Target: cytochrome C biogenesis protein CcdA, from Pseudomonadota (the sequence may be one domain of it)
Target sequence: MKFIVIETTYPNLQQAKNLAEILLKNKFAACVQFQKIESTYVWEGKIENSHEILVSIKTISSFFDEIEKIIKKHHSYETPQIIATVINQGSKDYLEWVEKSLA
Starting nanobody sequence: QVQLVESGGGLVQAGGSLRLSCVVSGSDLGFVTLGWYRQAPGKQRELVAAIYFSGRTRYVDSVKGRFTISKDNAKKTVYLQMNSLKPEDTADYFCNLRGVLDTDIDVWGQGTQVTVSS

Predicted complex (target, then binder):
Amino acid sequence: MKFIVIETTYPNLQQAKNLAEILLKNKFAACVQFQKIESTYVWEGKIENSHEILVSIKTISSFFDEIEKIIKKHHSYETPQIIATVINQGSKDYLEWVEKSLA
Amino acid sequence: QVQLVESGGGLVQAGGSLRLSCVVSGSDLGFVTLGWYRQAPGKQRELVAAIYFSGRTRYVDSVKGRFTISKDNAKKTVYLQMNSLKPEDTADYFCNLRGVLDTDIDVWGQGTQVTVSS
Repeated sequence: MKFIVIETTYPNLQQAKNLAEILLKNKFAACVQFQKIESTYVWEGKIENSHEILVSIKTISSFFDEIEKIIKKHHSYETPQIIATVINQGSKDYLEWVEKSLA
Repeated sequence: QVQLVESGGGLVQAGGSLRLSCVVSGSDLGFVTLGWYRQAPGKQRELVAAIYFSGRTRYVDSVKGRFTISKDNAKKTVYLQMNSLKPEDTADYFCNLRGVLDTDIDVWGQGTQVTVSS
């Protein structure tokens, strides 16, 4: 079992908050954080720039599959960003809180 | 609308086995979390096993290696195979269905009694 951060993006805060509510009520995530970001990428041969909401999900690795399926079910993007980063270190009290907050 | 009916409880000697069944009506088994809980007299209801919509399972430590939760989507049935039963497993066993996307859905069955004699 590993502590992880899962990242995804949404075009607006309302969609990001809808995901967070589902994850928190199911106890698949302990904490969901939002950041306003600019993204630059190639789409159909052109460099595009967009404003998005980055969603950071504090959880454990055993819930990755559930979270991925929920994101894909209710995402407007064809290929949404769904990536995980392992939390190598964290304060003991915080990581215990994360684990106790989960199903 | 959603209803759960448990069966398969009874009296069994220590070391024996039982298989509990929970038939779900009014819902399919997609995007739900299914669980078995138990409650001994004078105690709070506690989780025994869960099966998530992904198929992943979770067990309380005291039943690991002895109990197995499974489901049959076509029969809309969730099972609890209980092996190597101990007197401390004696309780009312309840099936639970929780909606994953519709978090207001939280439905319980009426329960089935399991009694393990020493």

Every structure and every effect on binding described here was computed, and none was measured.

**Step 1: F31Y + Y52K + R56N**

Our calculations indicated that F31Y + Y52K + R56N strongly disfavored complex formation with the target, relative to the parent sequence, here the starting nanobody. The parent was kept. Nanobody residues are numbered sequentially along the chain shown. In the parent, F31 in CDR1 lay against the target's K73. In CDR2, Y52 covered the target's F28, F63 and E66, while the R56 side chain hydrogen-bonded to the backbone of S62 and formed a salt bridge with E66. None of the three replacements was placed reliably in the model. The loss may reflect lysine's poor match to the aromatic F28 and F63, and asparagine's lack of the charge that had paired with E66, but the substitutions were not separated.

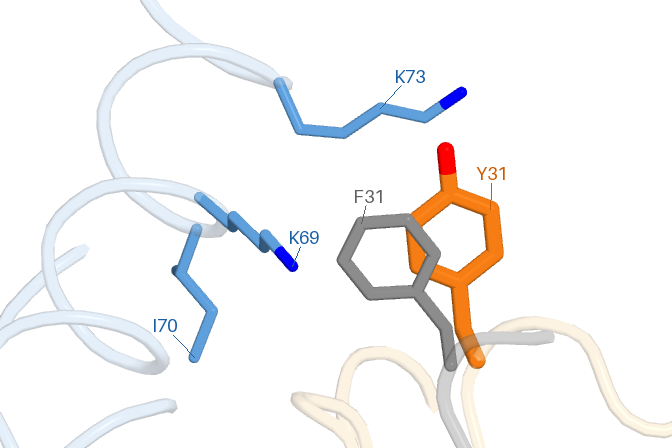
F31Y, with the old side chain in gray, the new one in orange and the target's K69, I70 and K73 in blue, the variant being laid onto the parent's pose. Throughout, dashed lines are the polar contacts of just the one model drawn; the text counts only contacts that most of the models share.

**Step 2: S54Y + R58P**

S54Y + R58P greatly weakened predicted binding to the target, so the parent sequence stayed in place. Both positions are in CDR2. S54 had made a hydrogen bond to the target's E66, and the R58 side chain had hydrogen-bonded to the backbone of A103, the last target residue shown. No dependable contacts were modelled for Y54 or P58. Proline has no side-chain group able to replace arginine's hydrogen bond, which may account for part of the loss. Tyrosine is also far larger than serine, and the pair cannot be untangled.

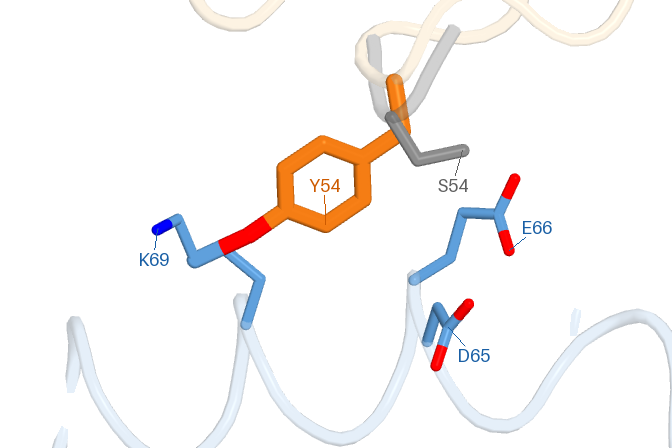
S54Y beside the target's D65, E66 and K69.

**Step 3: Y52R + F53K + T103Q**

Probably, Y52R + F53K + T103Q left the binder binding the target much less tightly, by prediction, and the parent sequence was retained. Y52 had covered the target's F28, F63 and E66. Its neighbor F53 had reached F28, E66, K69 and I70, and T103 in CDR3 had touched K25. The new side chains had no trustworthy placement. Two aromatic residues had become positively charged ones in a region that includes the target's own K69, so lost aromatic contact and charge repulsion are both plausible causes. The part played by T103Q is unknown.

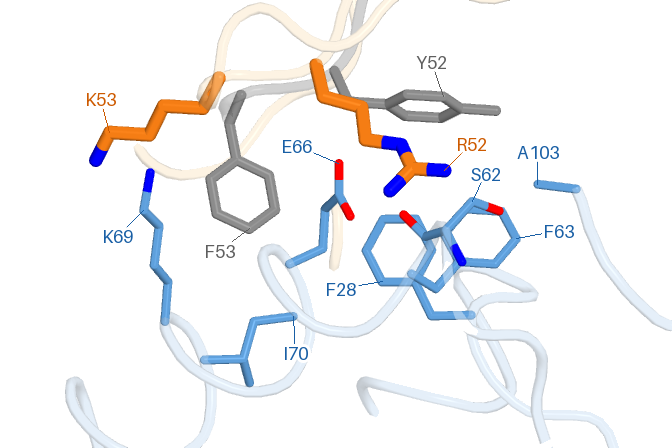
Y52R and F53K, laid onto the parent's pose, near the target's F28, S62, F63, E66, K69, I70 and A103.

**Step 4: T33H + Y52F + F53V**

T33H + Y52F + F53V probably impaired binding, according to the model, and the parent sequence was not replaced. T33, in CDR1, had made only marginal contact with the target's F28, whereas Y52 and F53 were both central to the CDR2 surface over F28 and E66. The model gave no clear position for any of the three new residues. Valine is smaller than phenylalanine and not aromatic, so F53V may have uncovered part of the target's surface. This trial alone could not show which substitution was responsible.

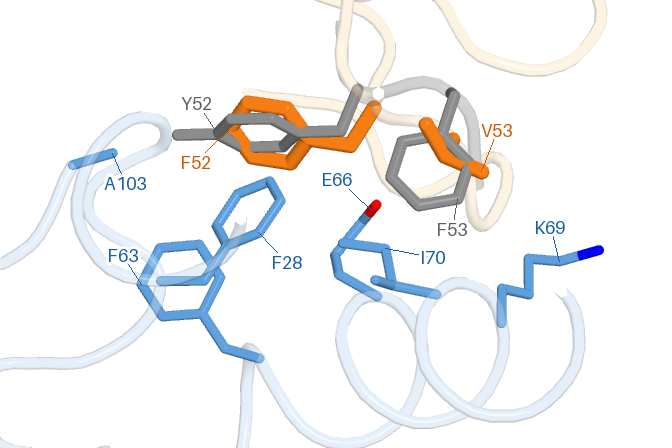
Y52F and F53V near the target's F28, F63, E66, K69, I70 and A103.

**Step 5: R58K**

Our calculations indicated that R58K was neutral toward complex formation with the target. The parent sequence was carried forward unchanged. Here a single CDR2 residue was altered, so the result belongs to it alone. The R58 side chain had hydrogen-bonded to the backbone of the target's A103 and rested against that residue, and K58 was modelled doing the same. Lysine, like arginine, is long, positively charged and able to hydrogen-bond, which probably explains why the exchange cost nothing.

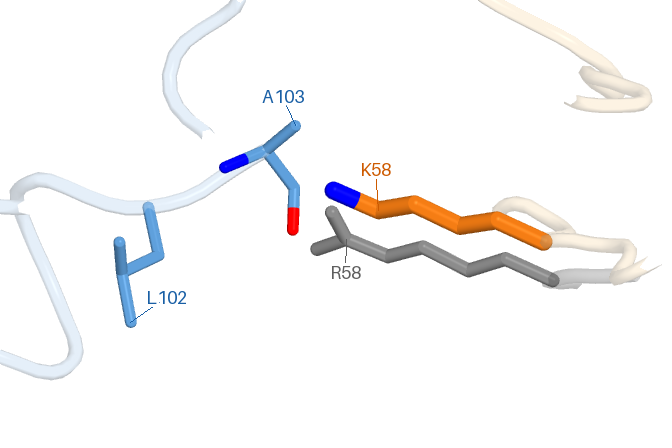
R58K beside the target's L102 and A103.

**Step 6: R56S**

R56S left predicted binding to the target unchanged, and the parent sequence was kept. R56 had hydrogen-bonded through its side chain to the backbone of the target's S62, touched F63 and formed a salt bridge with E66. The much shorter S56 gave up those interactions but made a hydrogen bond to E66. Elsewhere in CDR2, Y52 gained contact with the target's A103, and R58 with F63. These gains may have offset the lost salt bridge, which suggests that a charge at position 56 was not essential.

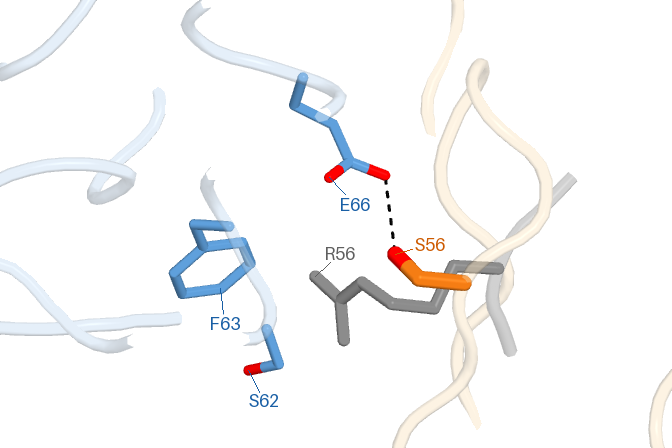
R56S near the target's S62, F63 and E66.

**Step 7: Y52R + R56L + R58N**

Probably, Y52R + R56L + R58N left the binder binding the target less tightly, as far as the predictions show, and the parent sequence stood. All three positions are in CDR2. Y52 had covered the target's F28, F63 and E66, R56 had engaged S62 and E66, and R58 had held the backbone of A103. The replacements could not be located with confidence. Leucine cannot form the polar interactions made by R56, and arginine lacks the aromatic ring of Y52; either change could have contributed, as could the shorter, uncharged N58.

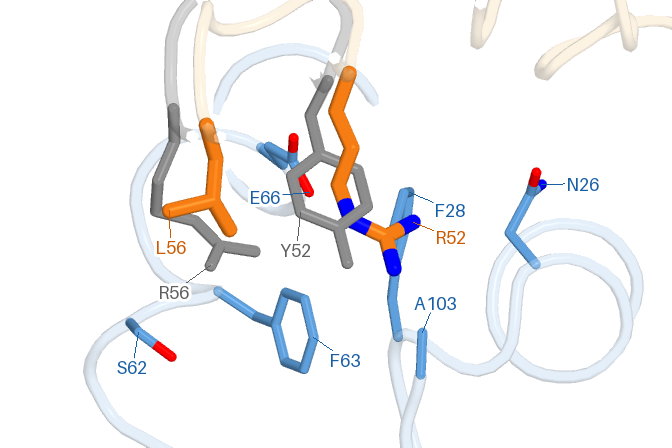
Y52R and R56L near the target's N26, F28, S62, F63, E66 and A103.

**Step 8: Y52K + F53Y**

Y52K + F53Y probably impaired binding, with a large predicted loss, and the parent sequence remained. Y52 had lain over the target's F28, F63 and E66, and F53 over F28, E66, K69 and I70. Neither new side chain settled into a convincing position. F53Y preserved an aromatic ring while adding a polar hydroxyl group, whereas Y52K removed a ring altogether. Loss of aromatic contact at position 52 is therefore the simpler inference, though neither substitution was tested alone.

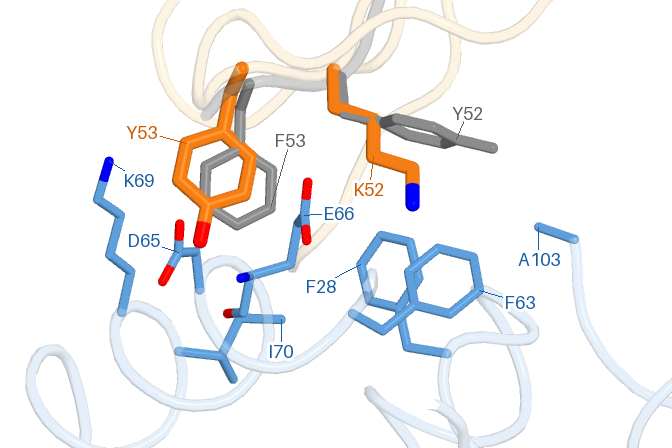
Y52K and F53Y, laid onto the parent's pose, near the target's F28, F63, D65, E66, K69, I70 and A103.

**Step 9: T33S + Y52I + V100R**

Our calculations indicated that T33S + Y52I + V100R strongly disfavored complex formation with the target, and the parent sequence was retained. T33 had hardly met the target. Y52 had covered F28, F63 and E66, while V100 in CDR3 had made a backbone hydrogen bond to the target's N26 and touched I70. The contacts of the new residues were too uncertain to read. Placing a large, charged arginine where small, hydrophobic V100 had met I70 is a likely source of trouble, but Y52I also removed an aromatic ring.

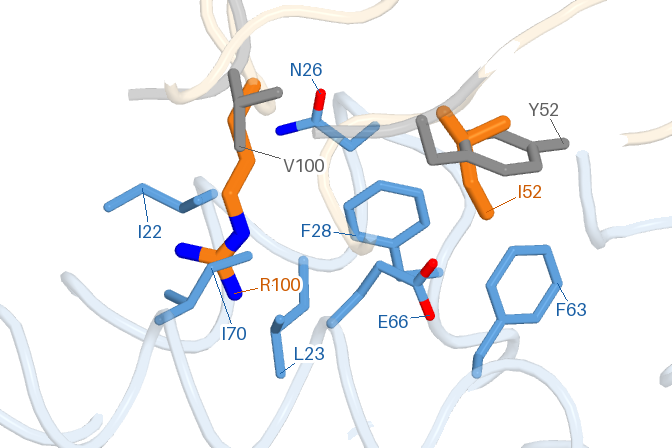
Y52I and V100R, laid onto the parent's pose, near the target's I22, L23, N26, F28, F63, E66 and I70.

**Step 10: Y52F**

Y52F strengthened predicted binding to the target, and the sequence carrying it became the new parent. This was a single substitution, so the gain can be assigned to it. F52 kept the contacts that Y52 had made with the target's F28, F63 and E66, and added one with A103. Removing the hydroxyl group left a more hydrophobic ring, which probably suited the largely nonpolar surroundings. The result also implies that the loss in step 4 came from T33H, F53V or the combination, rather than from Y52F by itself.

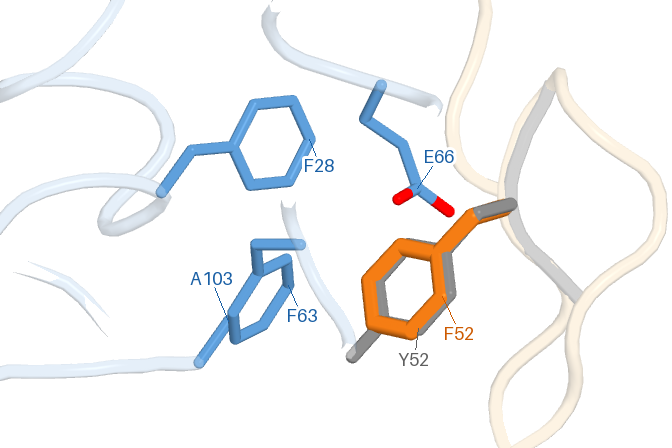
Y52F near the target's F28, F63, E66 and A103.

**Step 11: F53P + S54A + L101F**

Probably, F53P + S54A + L101F left the binder binding the target more tightly, by prediction, and the triple variant became the parent sequence. P53 kept only the contact with the target's K69. A54 lost the serine side chain's hydrogen bond to E66, but its backbone now bonded to E66 and it also touched D65 and K69. In CDR3, F101 exchanged contact with H74 for contact with I22, while still meeting I70 and K73. G55 gained a backbone hydrogen bond to E66, although R56 lost its salt bridge there. The larger aromatic surface of F101 may have helped, but the gain belongs to the set.

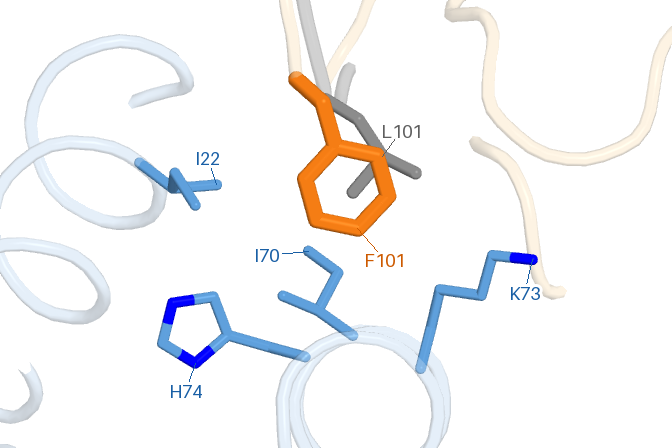
L101F near the target's I22, I70, K73 and H74.

**Step 12: A54I + F101I**

A54I + F101I probably impaired binding, and by a wide predicted margin, so the parent sequence was kept. The contacts do not explain so large a loss. I54 retained A54's backbone hydrogen bond to the target's E66 and its contacts with D65, E66 and K69. I101 still touched I22 and I70, exchanging K73 for H74. Isoleucine is bulkier than alanine and may have crowded position 54, but that remains a guess, since F101I was introduced at the same time.

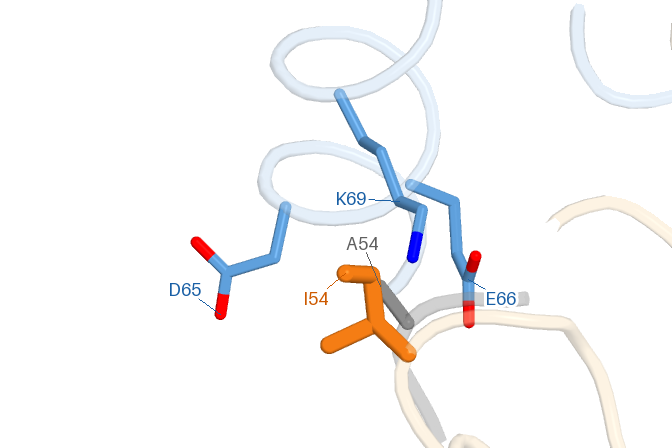
A54I beside the target's D65, E66 and K69.

**Step 13: R58Y**

Our calculations indicated that R58Y disfavored complex formation with the target, and the parent sequence was not changed. R58 had rested against the target's A103, whereas Y58 made no lasting contact with the target. F101 gained contact with H74, which evidently did not compensate. Because R58Y was made alone, the predicted loss can be assigned to it. Tyrosine lacks the positive charge shared by arginine and lysine, the latter having been tolerated here in step 5, so that charge may matter.

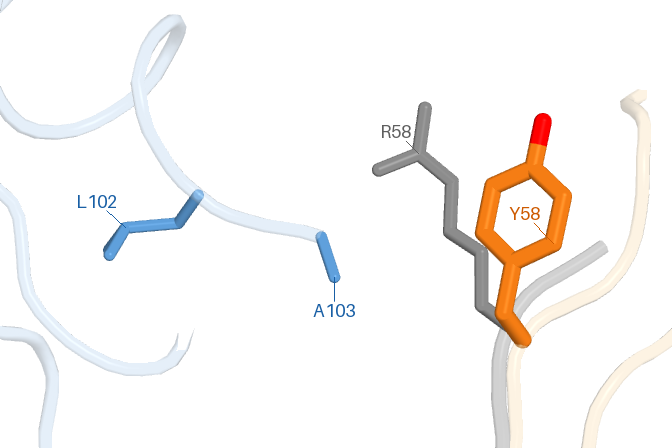
R58Y beside the target's L102 and A103.

**Step 14: G30E + R56S**

G30E + R56S strengthened predicted binding to the target, and the double variant became the parent sequence. G30, in CDR1, had barely met the target's K69; E30 formed a salt bridge with it. S56 kept a backbone hydrogen bond to E66, and its side chain hydrogen-bonded to E66 and to the backbone of S62. F52 and R58 both gained contact with F63. R56S had been neutral alone in step 6, so the new pairing of opposite charges at E30 is a reasonable explanation. The background had changed since then, however, and G30E was never isolated.

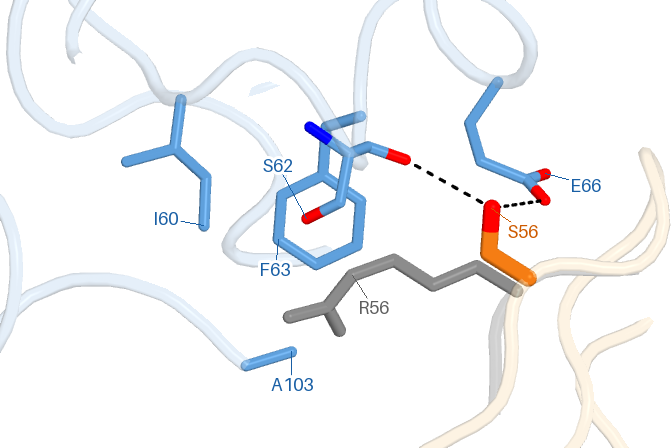
R56S near the target's I60, S62, F63, E66 and A103.

**Step 15: T103I**

Probably, T103I left the binder binding the target just as tightly, according to the predictions, and the parent sequence was retained. T103, in CDR3, had touched the target's K25, and I103 did likewise. Isoleucine is larger and more hydrophobic than threonine, yet neither residue carries a charge that could repel or attract the lysine. That similarity may be why this single exchange mattered so little.

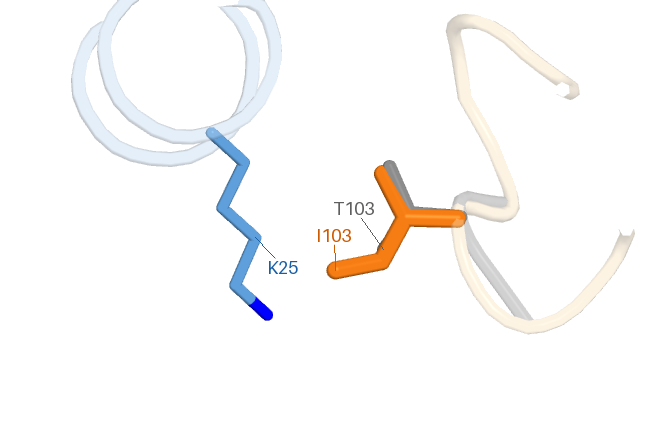
T103I beside the target's K25.

**Step 16: E30D + P53L + F101L**

E30D + P53L + F101L probably made no difference to binding, as modelled, and the parent sequence stayed as it was. D30 preserved the salt bridge with the target's K69, as expected from its equal charge. L53 added contacts with F28, E66 and I70 and a backbone hydrogen bond to K69. Against this, L101 lost contact with I70, A54 lost K69, and S56 lost its hydrogen bond to the backbone of S62. Gains and losses may have balanced, though the individual effects are unknown.

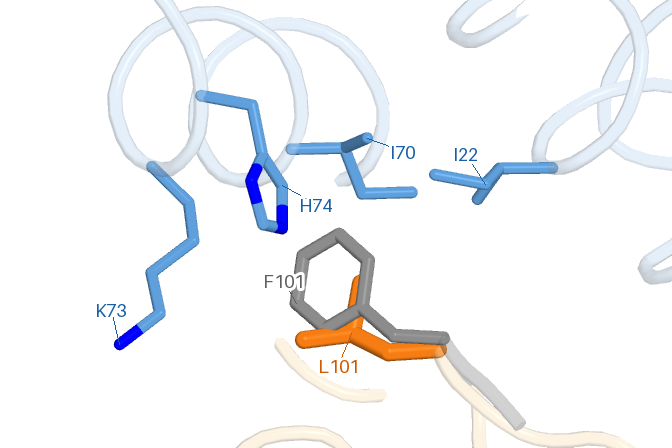
F101L near the target's I22, I70, K73 and H74.

**The final sequence and what the target favors**

The best sequence was the one reached in step 14. It combines G30E, Y52F, F53P, S54A, R56S and L101F, and was predicted to bind far better than the starting nanobody, with a confidently modelled interface.

Final nanobody sequence: QVQLVESGGGLVQAGGSLRLSCVVSGSDLEFVTLGWYRQAPGKQRELVAAIFPAGSTRYVDSVKGRFTISKDNAKKTVYLQMNSLKPEDTADYFCNLRGVFDTDIDVWGQGTQVTVSS

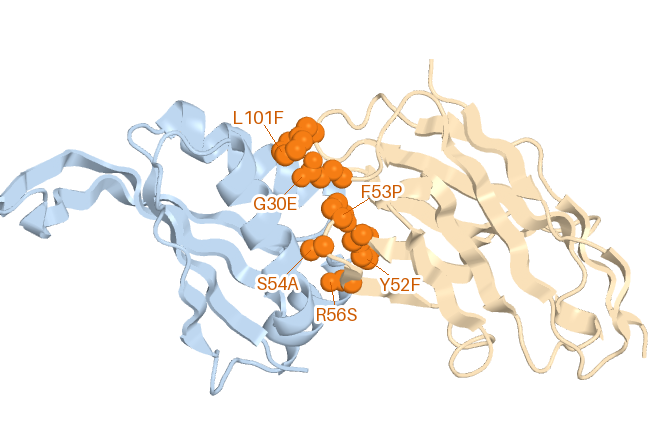
The whole final complex, with the target in pale blue, the nanobody in pale orange and the side chains that differ from the start as orange spheres.

The predictions favor a binder that covers the target's hydrophobic residues while respecting the charges around them. Position 52 is the clearest case: it calls for an aromatic residue over F28 and F63, and phenylalanine was preferred to tyrosine. Lysine, arginine and isoleucine there appeared only in losing combinations. Position 58 favors a long, positively charged side chain near A103, either arginine or lysine; tyrosine alone was worse.

At position 30, an acidic residue can pair with K69, although its benefit was never isolated. Position 54 appears to favor a small residue, since alanine came with a gain and tyrosine and isoleucine with large losses, always in company. Serine suffices at position 56, where arginine's charge proved dispensable. In CDR3, V100 meets N26 and I70, and a charged replacement there is best avoided. Position 101 suits a hydrophobic side chain against I22 and I70: phenylalanine and leucine both served, while isoleucine's part in a losing pair is unresolved. Position 103 accepts threonine or isoleucine beside K25.

Position 53 yields no simple rule, because proline and leucine were accepted within sets while lysine, tyrosine and valine occurred in losing ones. The broader caution is against replacing the aromatic residue at position 52 with a charged one, and against adding bulk at position 54.